Designing a minibinder against a bacterial nucleotidyltransferase domain-containing protein

The target sequence: MATIPNKIKNIIFEFINELEKNNIPIDEIFLFGSYAKGNYTPESDIDLLIVSPIFQGDIIEDKKKIRKYILKISSYLEIIPCSRKEFQKKNPFIKEITKKGLKITPSNTTFQ

The starting binder, 82 residues long: DDDEDEIILRIEAIVKRYSRLIIEIAAEGEYDESEKQELLESLLSLVDKLLRRFAGNERIRKHIKELKERYSEKIIEFFRNR

The predicted pose of the binder on its target:
């Protein structure tokens, strides 16, 4: 069973709360990368895939929509923004992240 | 001009990270040639979107094309050696 440090869980929780507080809807959110695999170091990024209706599939513009919240909460957050259309297509890249990642439930902030 | 340097650095970070993730995915699983091609196409699709976004900026487009060549070659070389 992968164990995510409490500090990292708190950062993710605060980030989700910040997005919701600013009316940024979250359809789905997945933790992937080293924290999901358990091979993280203190320098590891916190890798999140976030599905939201505000993302339109232009990675430059979509990242701009959330950059200030990343900077406010933690610069270790590395977000892959994912539009509803991209999530529905589930190319192999998205498919593997959702398969091997840990789904986070924004309404109750539990990791499964 | 000063914003262009920042944009170029941001684009490079995005393309490099996307390429690294593709290689990690391919290393952690067994994929047939069709699936490997689809993984490569996900990078090429990202690059195509970036090129369209910067259609009026030849300096930025030059860097995107260099990144495309560099990182698609890295992915193809990884696939060849697996």
């Amino acid at each position: 069973m992968a164990t995510i440090p409490n500090k990292i869980k708190n950062i993710i929780f605060e980030f989700i709360n910040e997005l919701e507080k600013n009316n940024i809807p979250i359809d789905e959110i997945f933790l992937f990368g080293s924290y999901a695999k358990g091979n993280y170091t203190p320098e590891s990024d916190i890798d999140l895939l976030i599905v939201s209706p505000i993302f339109q599939g232009d990675i430059i513009e979509d990242k701009k929509k959330i950059r200030k919240y990343i900077l406010k909460i933690s610069s270790y957050l590395e977000i892959i923004p994912c539009s509803r259309k991209e999530f529905q297509k589930k190319n192999p890249f998205i498919k593997e992240i959702t398969k091997k990642g840990l789904k986070i439930t924004p309404s109750n902030t539990t990791f499964q | 001009d000063d914003d262009e340097d920042e944009i170029i650095l941001r684009i490079e970070a995005i393309v490099k990270r996307y390429s690294r993730l593709i290689i990690e995915i391919a290393a952690e699983g067994e994929y047939d040639e069709s699936e490997k091609q689809e993984l490569l196409e996900s990078l090429l699709s990202l690059v195509d979107k970036l090129l369209r976004r910067f259609a009026g900026n030849e300096r930025i487009r030059k860097h995107i094309k260099e990144l495309k060549e560099r990182y698609s070659e890295k992915i193809i070389e990884f696939f060849r050696n697996r």

The site on the target combines nonpolar patches, around Ile59 and Ile60 and around Phe32, Pro92 and Phe93, with charged residues such as Lys37, Asp47, Asp58, Glu61, Arg67 and Glu86. The binder meets it with its first two helices and the loop between them. All structures and effects on binding here are computational predictions, not measurements. Each round makes one or more swaps in the parent, the best binder so far, and they carry forward only if the variant outperforms it.

What do Ile14Leu, Glu24Asp and Glu28Leu do to modelled binding? In the parent's first helix, Ile14 rests against target Ile59 and Lys63, Glu24 grazes target Lys37, and Glu28 forms a salt bridge with that lysine. The swaps are predicted to weaken binding greatly. The variant has no reliable bound position, so the cause is uncertain, though leucine cannot keep a salt bridge.

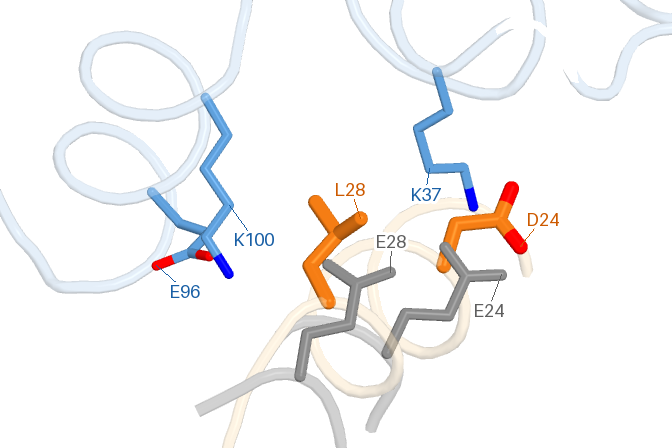
Glu28Leu and Glu24Asp near target Lys37, Glu96 and Lys100, with old side chains gray, new ones orange and target residues blue. These views use one predicted model apiece and draw its polar contacts as dashes; the discussion ignores those that don't recur across predictions.

Which is predicted to bind more tightly, the parent or a variant with Arg17Ser, Ile25Val and Leu39Met? Arg17 pairs with target Asp47 and Glu78, Ile25 lies against target Phe93 and Glu96, and Leu39 meets target Pro92. The prediction favors the parent. The variant cannot be placed with confidence; losing arginine's charge may matter, but the swaps cannot be judged separately.

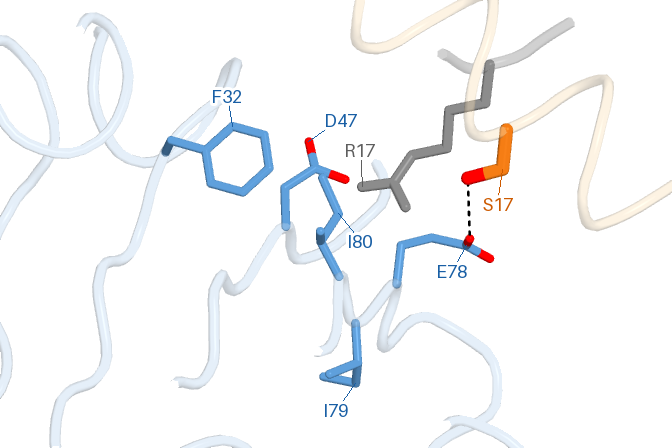
Arg17Ser with target Phe32, Asp47, Glu78 and Ile80.

Is binding expected to improve with Arg10Lys and Ile22Val? Arg10 sits near the like charge of target Arg67, while Ile22 only brushes target Phe93. No, predicted binding declines. Lysine keeps the positive charge and valine trims the side chain, but no dependable structure emerges to explain the loss.

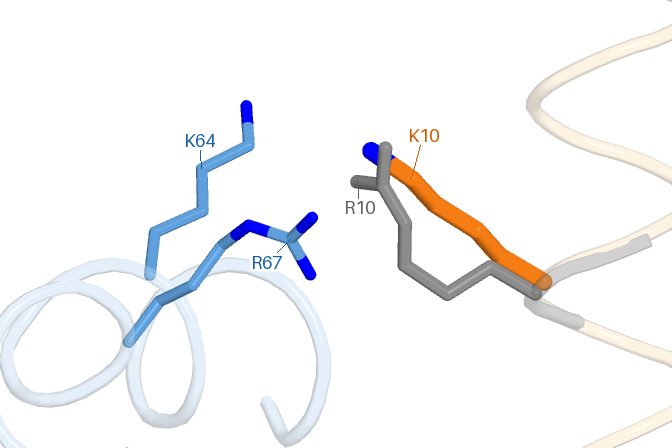
Arg10Lys beside target Lys64 and Arg67.

Is predicted binding up, down or flat after Leu46Met and Lys49Asp? In the binder's second helix, Leu46 contacts target Ile59 and Lys49 pairs with target Glu86. Computed binding goes down. The variant's placement is uncertain, although an aspartate facing Glu86 would plausibly turn attraction into repulsion.

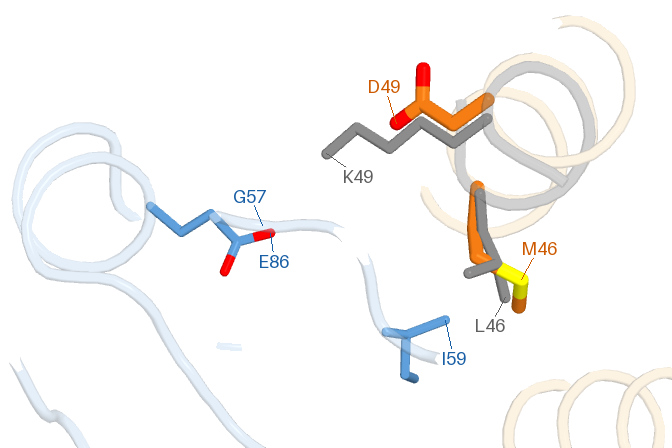
Lys49Asp and Leu46Met with target Gly57, Ile59 and Glu86.

Is computed binding tighter or looser after Leu21Met? Leu21, in the first helix, nestles against target Phe32 and Phe93. It is predicted to be looser. No trustworthy bound arrangement emerges, but branched leucine may suit these aromatic rings better than the more flexible methionine.

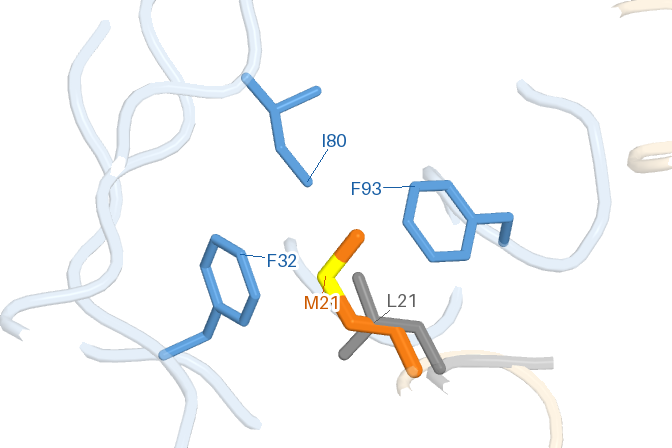
Leu21Met among target Phe32, Ile80 and Phe93.

How are Arg10Lys, Ile25Arg and Leu50Arg expected to affect binding? Arg10 lies near target Arg67, Ile25 contacts target Phe93 and Glu96, and Leu50 covers target Ile60. They sharply weaken predicted binding, leaving the binder's position unresolved. A likely difficulty is putting charged arginines against nonpolar surfaces, where giving up water is costly.

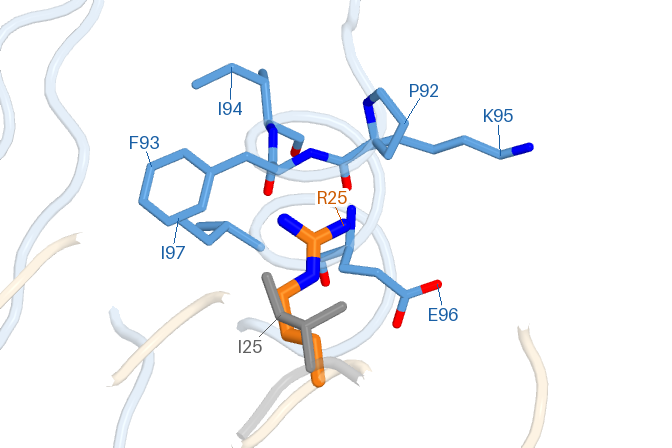
Ile25Arg, with the variant overlaid on the parent's pose, near target Pro92, Phe93, Glu96 and Ile97.

Which is expected to hold the target more tightly, the Arg53Lys variant or the parent? Arg53, in the second helix, bridges to target Asp58 and Glu61 and leans on Ile60, but also approaches the positive target Lys64. The variant comes out ahead, by a large predicted margin, and becomes the parent. Lys53 keeps the salt bridges and the Ile60 contact without the close approach to Lys64, so relief of repulsion probably helps. Elsewhere, binder Arg10 now presses against target Arg67.

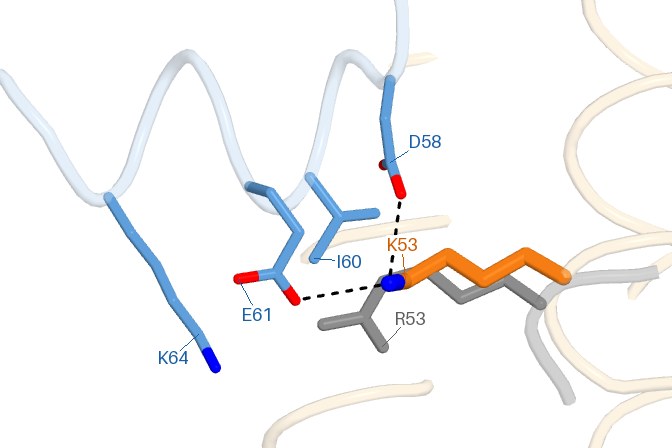
Arg53Lys with target Asp58, Ile60, Glu61 and Lys64.

Does Tyr18Asn improve predicted binding? Tyr18 reaches from the first helix to target Ile59 and Phe93. No, modelled binding declines. Asn18 loses Ile59 and scarcely reaches Phe93, suggesting that a short polar side chain covers too little of this surface.

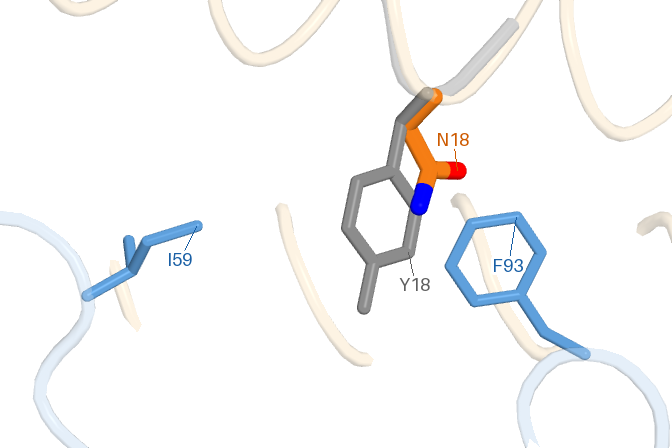
Tyr18Asn near target Ile59 and Phe93.

Does computed binding rise, fall or stay flat after Tyr31Phe? Tyr31, in the binder's loop, lies against target Glu96 and hydrogen-bonds to it. Predicted binding stays about flat, and the parent is kept. Phe31 retains the packing without the hydrogen bond, so the hydroxyl seems to add little here. Binder Arg10 also stops packing against target Arg67.

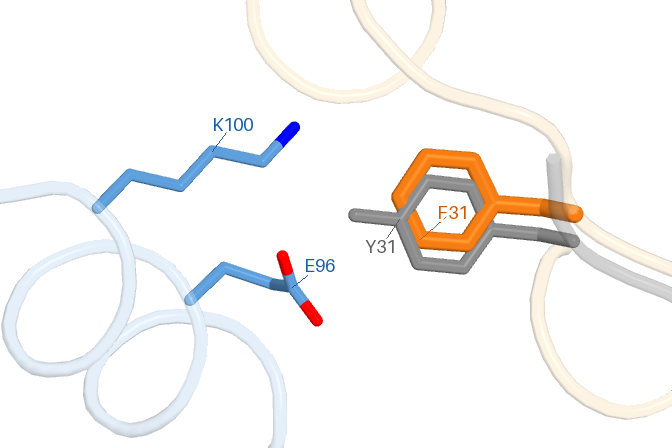
Tyr31Phe beside target Glu96 and Lys100.

Does Ile14Thr make modelled binding tighter or looser? Ile14 sits against target Ile59 and Lys63. Looser, in the prediction. Thr14 keeps only Ile59, and binder Ile22 loses its packing against target Phe93. The smaller, more polar threonine probably fills this space less well.

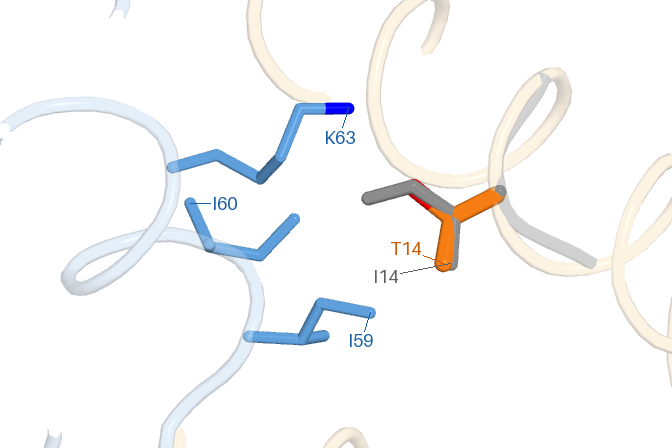
Ile14Thr with target Ile59, Ile60 and Lys63.

What happens to computed binding with Arg10Glu and Tyr18Arg? Arg10 touches target Arg67 despite their shared charge, and Tyr18 spans target Ile59 and Phe93. Predicted binding strengthens, and both swaps enter the parent. Glu10 forms a salt bridge with Arg67 and contacts target Ile60, while Arg18 retains Phe93. Binder Ile11 and Phe54 also settle against Ile60, though binder Ile22 loses its packing on Phe93. Turning repulsion into attraction is a plausible explanation, but neither swap is tested alone.

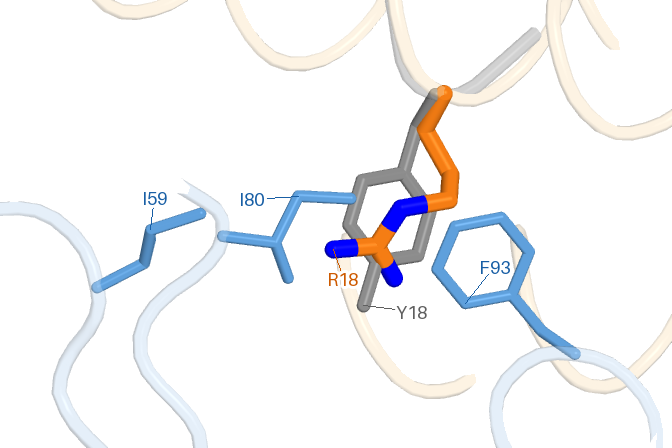
Tyr18Arg near target Ile59, Ile80 and Phe93.

Between the parent and a variant with Glu24Gln, Glu28Asp and Lys49Leu, which is predicted to bind more tightly? Glu24 skims target Lys37, Glu28 forms a salt bridge with it, and Lys49 pairs with target Glu86. The parent leads, by a wide computed margin. Gln24 and Asp28 preserve their predecessors' contacts, but Leu49 loses the bridge and only grazes target Gly57, Asp58 and Ile59. That makes Lys49Leu the leading suspect, although the other swaps may contribute.

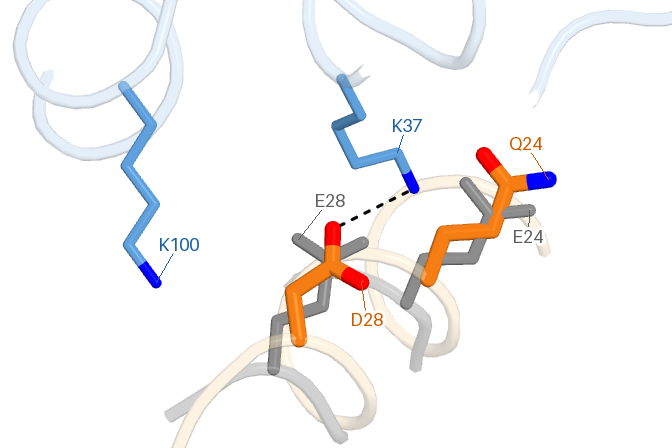
Glu28Asp and Glu24Gln with target Lys37 and Lys100.

Is modelled binding improved by Glu28Asp with Leu50Phe? Glu28 pairs with target Lys37, and Leu50 rests on target Ile60. No, predicted binding is on a par, so the parent stays. Asp28 trades the salt bridge for a backbone hydrogen bond with target Lys100, and Phe50 reaches target Ile59 as well as Ile60. The swaps may each be tolerated, or their effects may cancel.

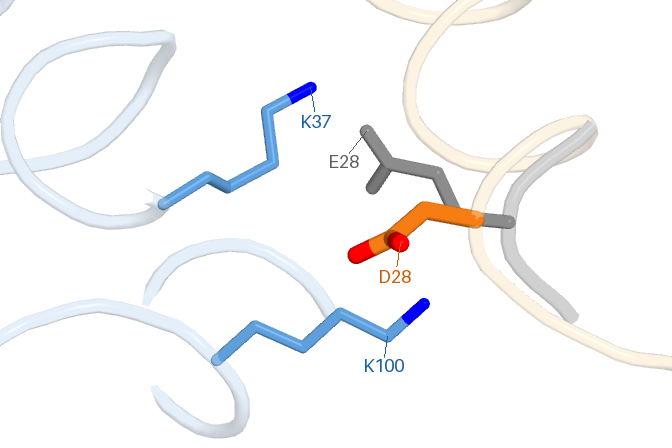
Glu28Asp near target Lys37 and Lys100.

Up, down or flat: where does Leu21Met take computed binding in the current parent? Leu21 still contacts target Phe32 and Phe93. Predicted binding goes down. Met21 keeps those neighbors and adds target Ile80 and Ile97, so the contacts alone do not explain the decline. Holding a flexible methionine still may cost more than the extra packing returns.

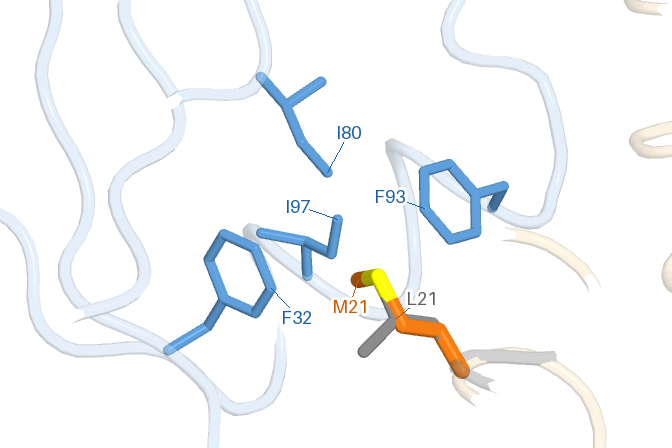
Leu21Met with target Phe32, Ile80, Phe93 and Ile97.

Is modelled binding tighter or looser with Arg17Lys, Ile25Trp and Glu38Gly? Arg17 bridges to target Asp47 and Glu78, Ile25 meets target Phe93 and Glu96, and Glu38 lies against target Pro92. It is predicted to be tighter, and all three swaps carry forward. Lys17 pairs with target Asp45 and Asp47, Trp25 extends the old packing to target Ile97 and Lys100, and Gly38 hardly meets Pro92. Binder Glu24 gains a salt bridge to target Lys37, while binder Ile11 and Phe54 lose their packing against target Ile60. The broad tryptophan ring and the rearranged charge pairs may both help, but the credit belongs to the set.

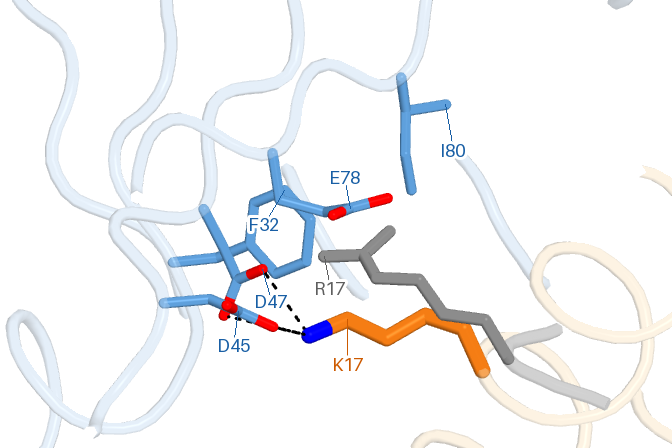
Arg17Lys among target Phe32, Asp45, Asp47 and Glu78.

What are Leu21Pro and Ser42Ala predicted to do to binding? Leu21 lies against target Phe32 and Phe93, while Ser42, in the second helix, just brushes Phe93. They greatly weaken modelled binding. Pro21 still meets both rings, and Ala42 lightly touches target Asn91, Pro92 and Phe93. Elsewhere, binder Glu10, Lys17 and Trp25 lose their respective interactions with target Ile60, Asp47 and Lys100, although Lys17 gains packing against target Glu78 and binder Ile22 against Phe93. Proline lacks the backbone hydrogen that a helix needs, so it may distort the whole contact face.

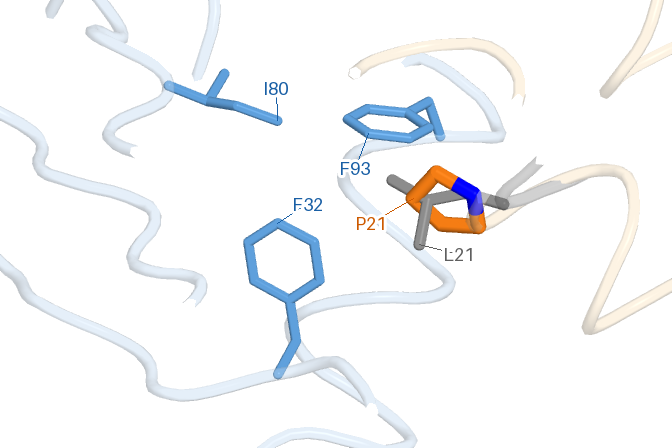
Leu21Pro beside target Phe32, Ile80 and Phe93.

Which is expected to bind more tightly, the Glu41Asn variant or the parent? Glu41, in the second helix, makes no consistent contact with the target. Neither; they look equivalent in the prediction, and the parent is retained. Asn41 has no steady partner on the target either, which probably explains the indifference.

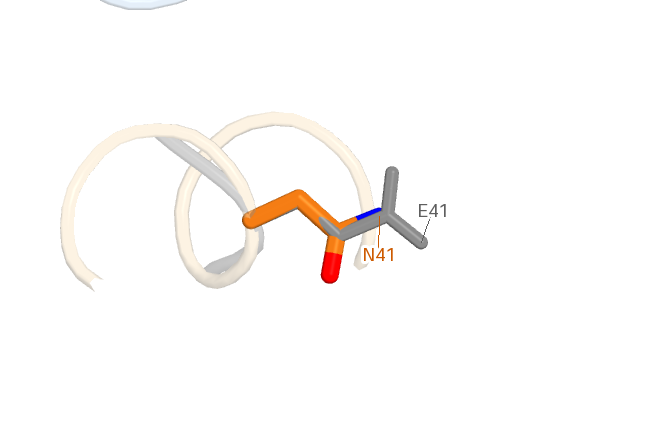
Glu41Asn, with no target residue close enough to be drawn.

Is the Lys17Ile version predicted to bind better? Lys17 forms salt bridges with target Asp45 and Asp47. No, binding is expected to decline. Ile17 rests against target Glu78 but cannot pair with the acids, which suggests that positive charge matters at this position.

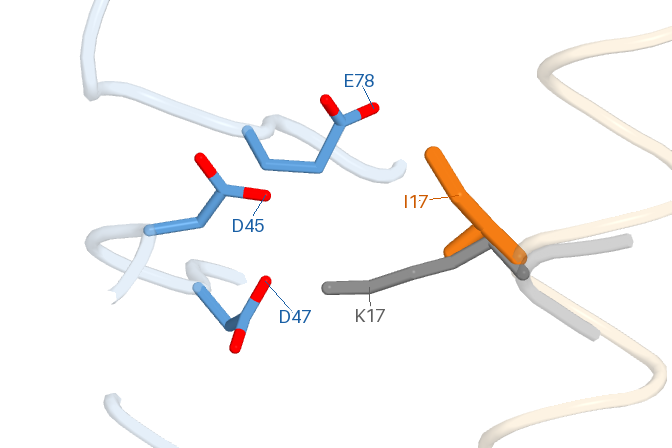
Lys17Ile with target Asp45, Asp47 and Glu78.

Is computed binding up, down or flat after Lys17Asp, Glu28Arg and Leu39Ile? Lys17 pairs with target Asp45 and Asp47, Glu28 pairs with target Lys37, and Leu39 contacts target Pro92. Predicted binding is far down, and the variant has no convincing placement. Both charge reversals would bring like charges together in the parent's arrangement, a likely source of the loss.

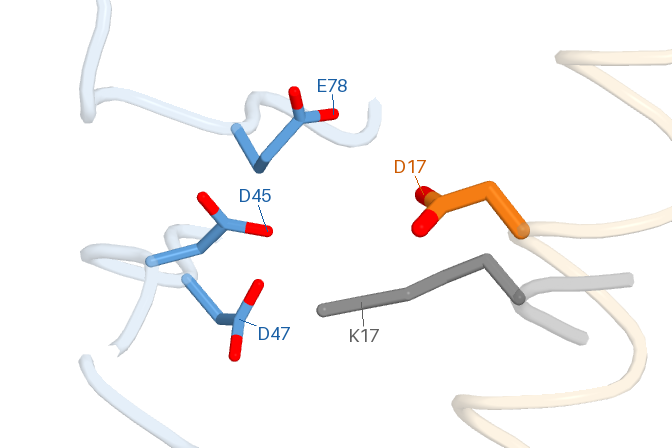
Lys17Asp near target Asp45, Asp47 and Glu78.

The best design overall carries Arg10Glu, Arg17Lys, Tyr18Arg, Ile25Trp, Glu38Gly and Arg53Lys. Its interface is modelled with confidence, and it is predicted to bind far better than the starting binder.

Its sequence: DDDEDEIILEIEAIVKKRSRLIIEWAAEGEYDESEKQGLLESLLSLVDKLLRKFAGNERIRKHIKELKERYSEKIIEFFRNR

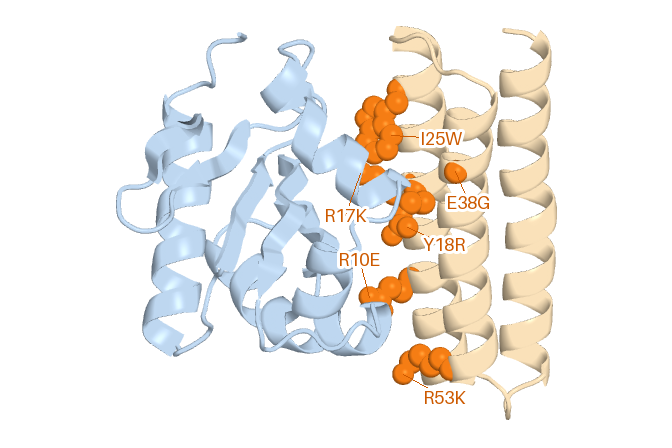
The whole final complex, with the target pale blue, the binder pale orange and side chains that differ from the start as orange spheres.

Against this target, the predictions favor nonpolar packing bordered by well-matched charges. For packing, they favor binder Ile14 against target Ile59 and Lys63, and binder Leu21 against target Phe32 and Phe93. Binder position 18 seems to need enough length to reach Phe93, and tryptophan at 25 belongs to an improved combination. Binder Leu39 and Leu50 cover target Pro92 and Ile60, while either tyrosine or phenylalanine serves at binder position 31.

Among the charges, the clearest preferences are lysine at binder position 53, facing target Asp58 and Glu61, and a positive side chain at 17, facing target Asp45 and Asp47. Combined swaps also point to keeping binder Lys49 opposite target Glu86 and placing glutamate at 10 opposite target Arg67. Binder Glu24 and Glu28 complement target Lys37, though the need for those bridges is less certain. The predictions favor avoiding small polar residues at binder positions 14 and 18 and methionine at 21, and, on the evidence of combined swaps, proline at 21, arginine at 25 and 50, and like charges facing each other across the interface.